Recognition of an anti-sigma B factor antagonist by a helical minibinder

The starting design was an 87-residue minibinder that lay with its first and third helices against the anti-sigma B factor antagonist of Pseudidiomarina aestuarii. All structures and binding outcomes described here were calculated, not observed in an experiment.

Target sequence: MAATATWSPQEDATVIALSGPLDRNSVPALWQERAKWLAGEGDLTLHLADVEKVDSAGVALLIQAQKILKQQRRTLKLQQANRQLRAIVEVSGVADLLNFND

Starting design: MKIKFSKDEKELLYEFLRIFGLLIKAYMKNKGKSKISKKVLQKFYKEYKFFEKILKKYENKDEIDEKFISSLFNLDSEFLKLVLRAN

Binder helix 1 ran across a largely nonpolar surface, from target W31 and A60 to I88 and V91, with a salt bridge to target R34 at one end. Helix 3 met a more polar patch formed by target R24, D55 and S56. Each mutant was built on and compared with the best design so far, called the reference, and changes always refer to the binder.

1. The first mutant was E11T+L22S. In helix 1, E11 had grazed target Q64 and K67, and L22 had rested on target S92. Predicted binding was weaker, and the starting design remained the reference. No reliable pose emerged, and the two changes could not be judged separately.

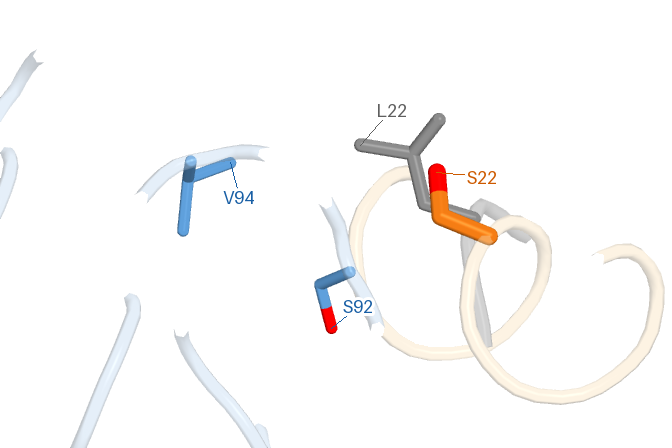
L22S beside target S92 and V94, with the old side chain gray, the new one orange and target residues blue. Each close-up shows one of several predicted models, with close polar atoms joined by dashes; some don't hold up in repeat predictions, and the text doesn't count them.

2. F20W+L23E altered two more residues of helix 1. F20 had only brushed target S56, whereas L23 had packed against target I88, V91 and S92. The pair weakened predicted binding and left the pose uncertain. A carboxylate among nonpolar groups may have been costly, although the larger ring could also have contributed.

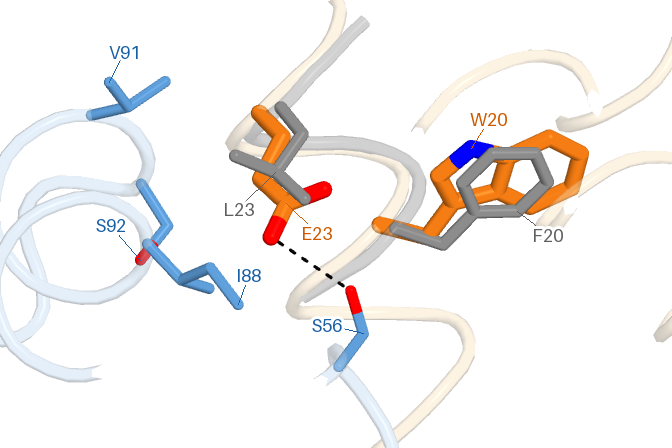
L23E and F20W with target S56, I88, V91 and S92.

3. D76K reversed a charge in helix 3, where D76 had hydrogen-bonded to target S56 while lying near the like charge of target D55. Predicted binding was much weaker, with no dependable pose. The short hydrogen-bond acceptor was probably worth more than any relief of repulsion, and lysine may also have been repelled by target R24.

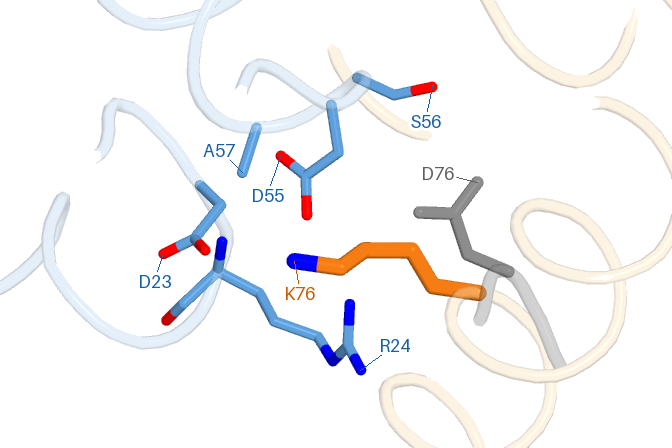
D76K laid onto the earlier design's pose, near target R24, D55 and S56.

4. In I19L+F20Y, the old isoleucine had contacted target S56, V59, I63 and V94, with F20 just reaching S56. This mutant was predicted to bind more weakly and could not be placed with confidence. Leucine's different branching may have fitted poorly, but the added tyrosine hydroxyl was not excluded as the cause.

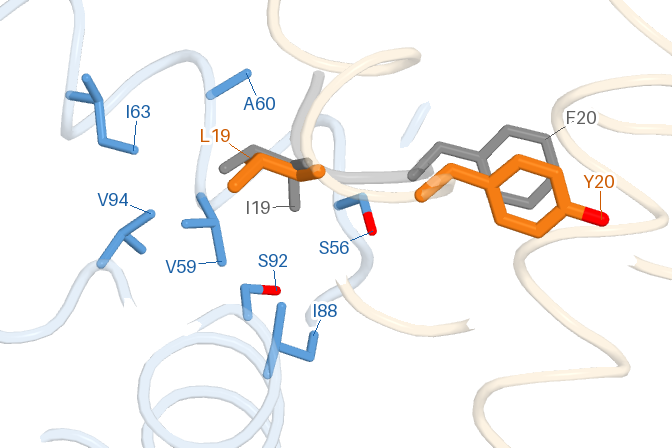
I19L and F20Y among target residues including S56, V59, I63 and V94.

5. L23F put an aromatic ring where leucine had met target I88, V91 and S92. Weaker predicted binding followed, again without a trustworthy pose. Since the side chain remained nonpolar, the site appeared to select for size and shape as well.

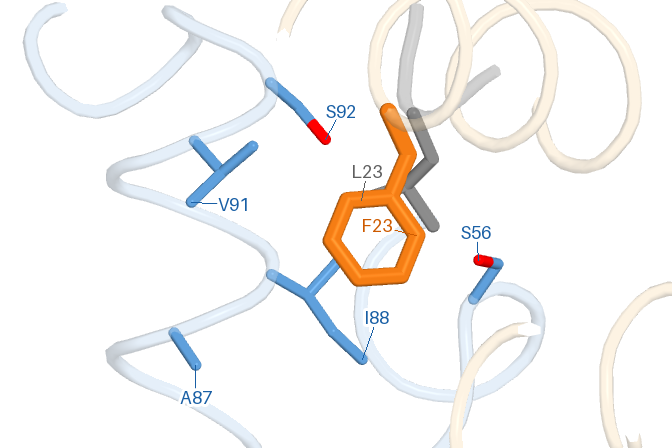
L23F with target S56, A87, I88, V91 and S92.

6. V40T+L84F changed one residue in helix 2 and one in helix 3, neither in steady contact with the target. Predicted binding became much stronger, and this mutant became the reference. T40 made no lasting contact, but F84 packed against target Q84, A87 and I88, and binder N74 gained a hydrogen bond to target R24. The ring plausibly extended the nonpolar interface, though neither change was tested alone.

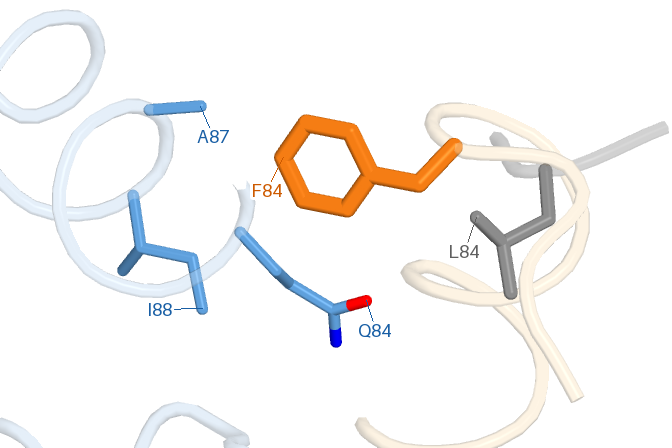
L84F beside target Q84, A87 and I88.

7. L23R introduced a long, charged side chain in place of the leucine lying on target I88, V91 and S92. Predicted binding was weaker. Arginine hydrogen-bonded to target S56 and S92 and still touched V91, but no longer packed on I88, and contacts shifted at binder I19, L22, V83 and F84. The new bonds apparently did not compensate for losing leucine's compact, nonpolar fit.

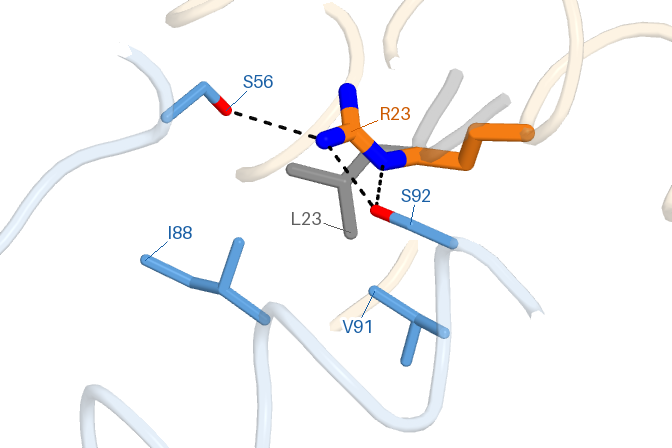
L23R with target S56, I88, V91 and S92.

8. L12H replaced a helix 1 leucine nestled among target W31, A60, L61 and Q64. The change made predicted binding far weaker. Histidine kept target A60 and Q64 and reached V27, but lost W31 and L61, while binder F84 parted from target A87. A flat, polar ring probably filled this hydrophobic site less well.

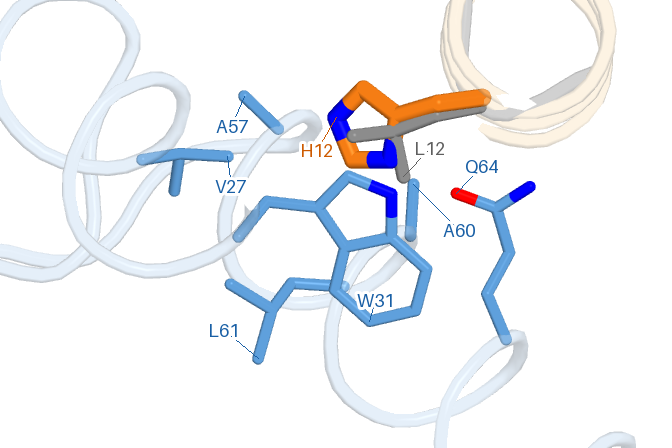
L12H among target V27, W31, A60, L61 and Q64.

9. Y27V shortened a helix 1 side chain that had leaned on target V91. Predicted binding was much weaker than for the reference. Valine scarcely reached V91, suggesting that the ring had provided useful cover for this nonpolar residue.

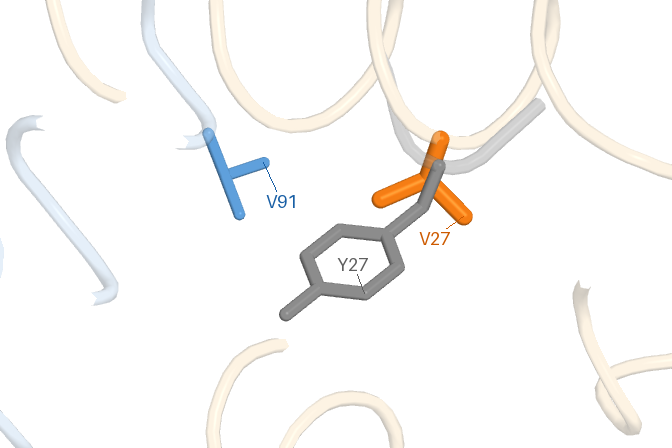
Y27V next to target V91.

10. E15F+F84Y involved both contacting helices. E15 had lain across target A60, I63 and Q64, and F84 across target Q84, A87 and I88. The result was far weaker predicted binding. F15 retained the same neighbours, whereas Y84 held only Q84. The hydroxyl may have pulled the ring from its nonpolar partners, but losing the polar glutamate could also have mattered.

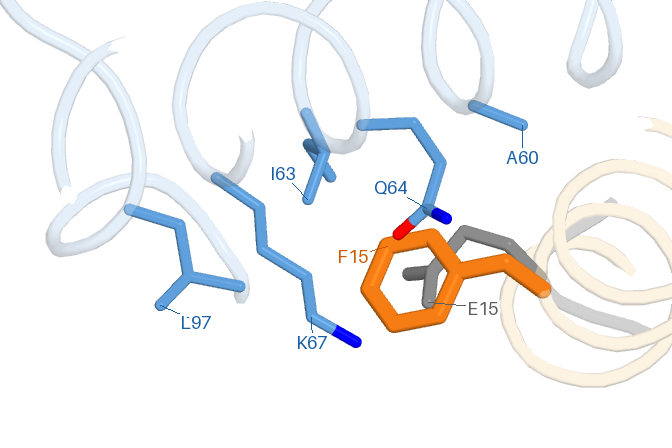
E15F with target A60, I63, Q64 and K67.

11. I19A+F73L reduced two side chains. I19 had touched target S56, V59, I63 and V94, and F73 in helix 3 had packed against target R24. Predicted binding weakened sharply, and no convincing pose was found. Alanine may have left a cavity, and leucine lacked an aromatic face for the arginine; either could have been responsible.

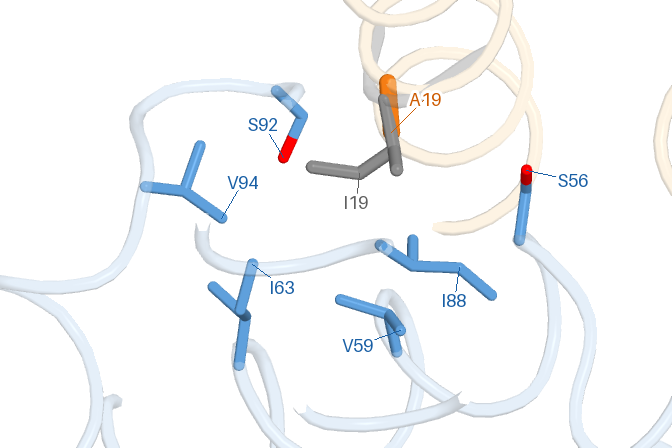
I19A laid onto the earlier design's pose, near target S56, V59, I63 and V94.

12. R18F+A86N lay at the margins. R18 in helix 1 had skimmed target I63, V94 and L97, while A86 in helix 3 had no regular target partner. Predicted binding was much weaker. Neither new residue made steady contact, so the interface contacts offered little explanation.

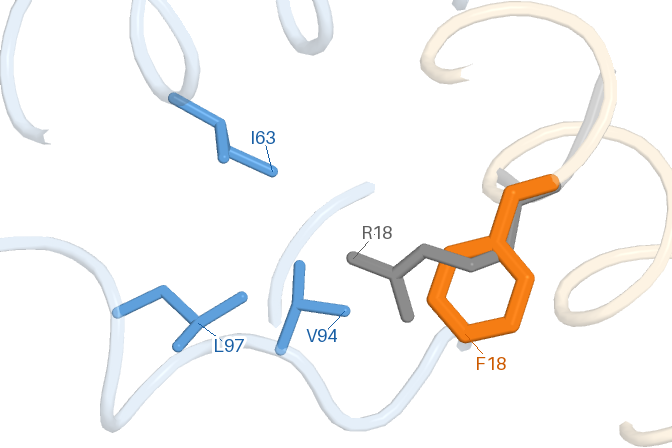
R18F near target I63, V94 and L97.

13. I19W placed the largest side chain where isoleucine had fitted among target S56, V59, I63 and V94. Much weaker binding was predicted, with no reliable pose. The indole was probably too bulky to let helix 1 settle against the target.

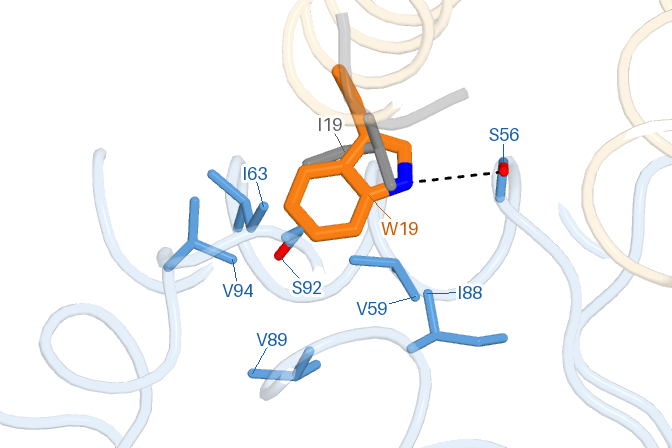
I19W among target residues including S56, V59, I63 and V94.

14. D8S removed the helix 1 aspartate that had formed a salt bridge with target R34. Predicted binding was stronger, and the mutant took over as the reference. Serine hydrogen-bonded to both target W31 and R34. A small, neutral hydroxyl may have served both partners while costing less to strip of water than a carboxylate.

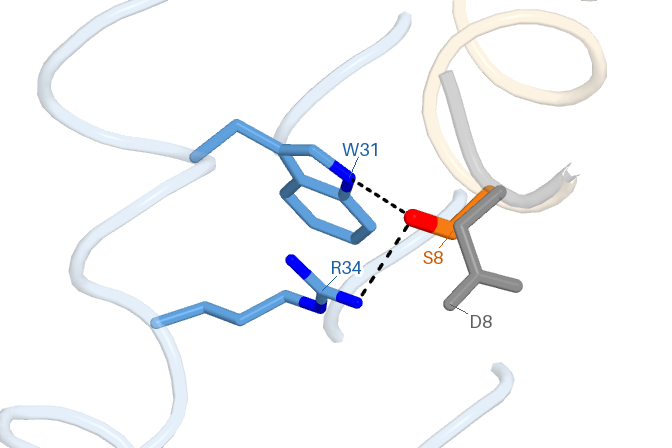
D8S with target W31 and R34.

15. L22G took away the side chain that had rested on target S92. Predicted binding was essentially unchanged, and the reference was kept. Glycine only grazed target V91 and S92, and binder I19 exchanged target V94 for A60. L22 thus seemed dispensable, which hinted that E11T had mattered in the first mutant, although the backgrounds differed.

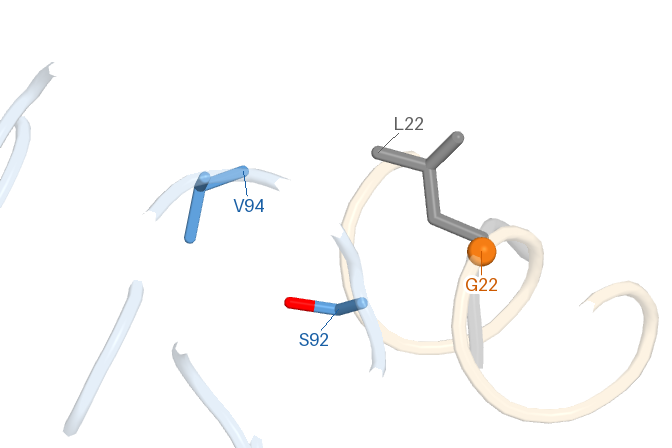
L22G near target S92 and V94.

16. I19V+S77E trimmed the isoleucine facing target S56, V59, I63 and V94 and replaced a helix 3 serine. S77 had hydrogen-bonded to target R24 in the starting design but had no steady contact in the reference. Stronger predicted binding made this mutant the new reference. V19 retained only target S56 and V59, while E77 formed a salt bridge with target R24 and binder S70 gained a hydrogen bond to it. Better pairing of the arginine was a plausible cause, but the two changes were not separated.

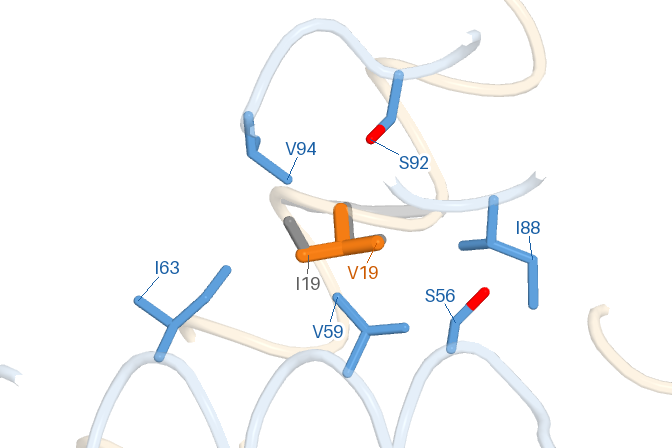
I19V with target residues including S56, V59, I63 and V94.

The best design overall carried D8S+I19V+V40T+S77E+L84F. Its modelled interface was confidently placed, and its predicted binding was much stronger than that of the starting design.

Final design: MKIKFSKSEKELLYEFLRVFGLLIKAYMKNKGKSKISKKTLQKFYKEYKFFEKILKKYENKDEIDEKFISSLFNLDEEFLKLVFRAN

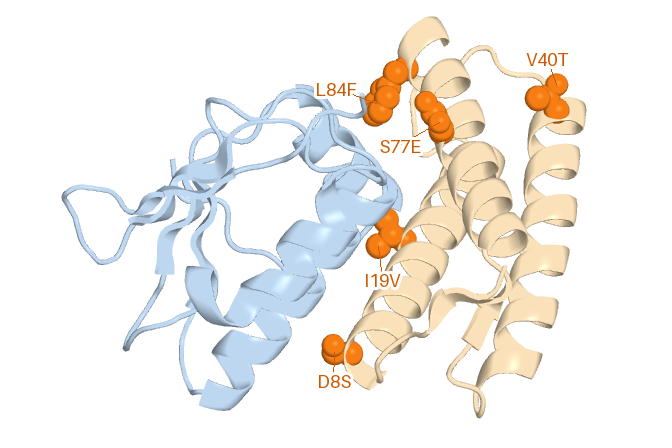
The final complex, with the target pale blue, the binder pale orange and side chains that differ from the start as orange spheres.

The predictions favored closely fitted nonpolar side chains along binder helix 1: leucine at 12 against target W31 and L61, leucine at 23 against target I88 and V91, and tyrosine at 27 over target V91. Position 19 appeared to suit a modest, beta-branched residue, either valine or isoleucine, while the side chain at 22 mattered little. In helix 3, the favored designs had phenylalanine at 84 against target A87 and I88.

Among the polar contacts, the predictions favored serine at binder position 8 for target W31 and R34, and aspartate at 76 for target S56. The best design also surrounded target R24 with binder S70, F73, N74 and E77. The changes to avoid, by the same predictions, were histidine at 12, tryptophan at 19, charge or an aromatic ring at 23, shortening to valine at 27, and lysine at 76.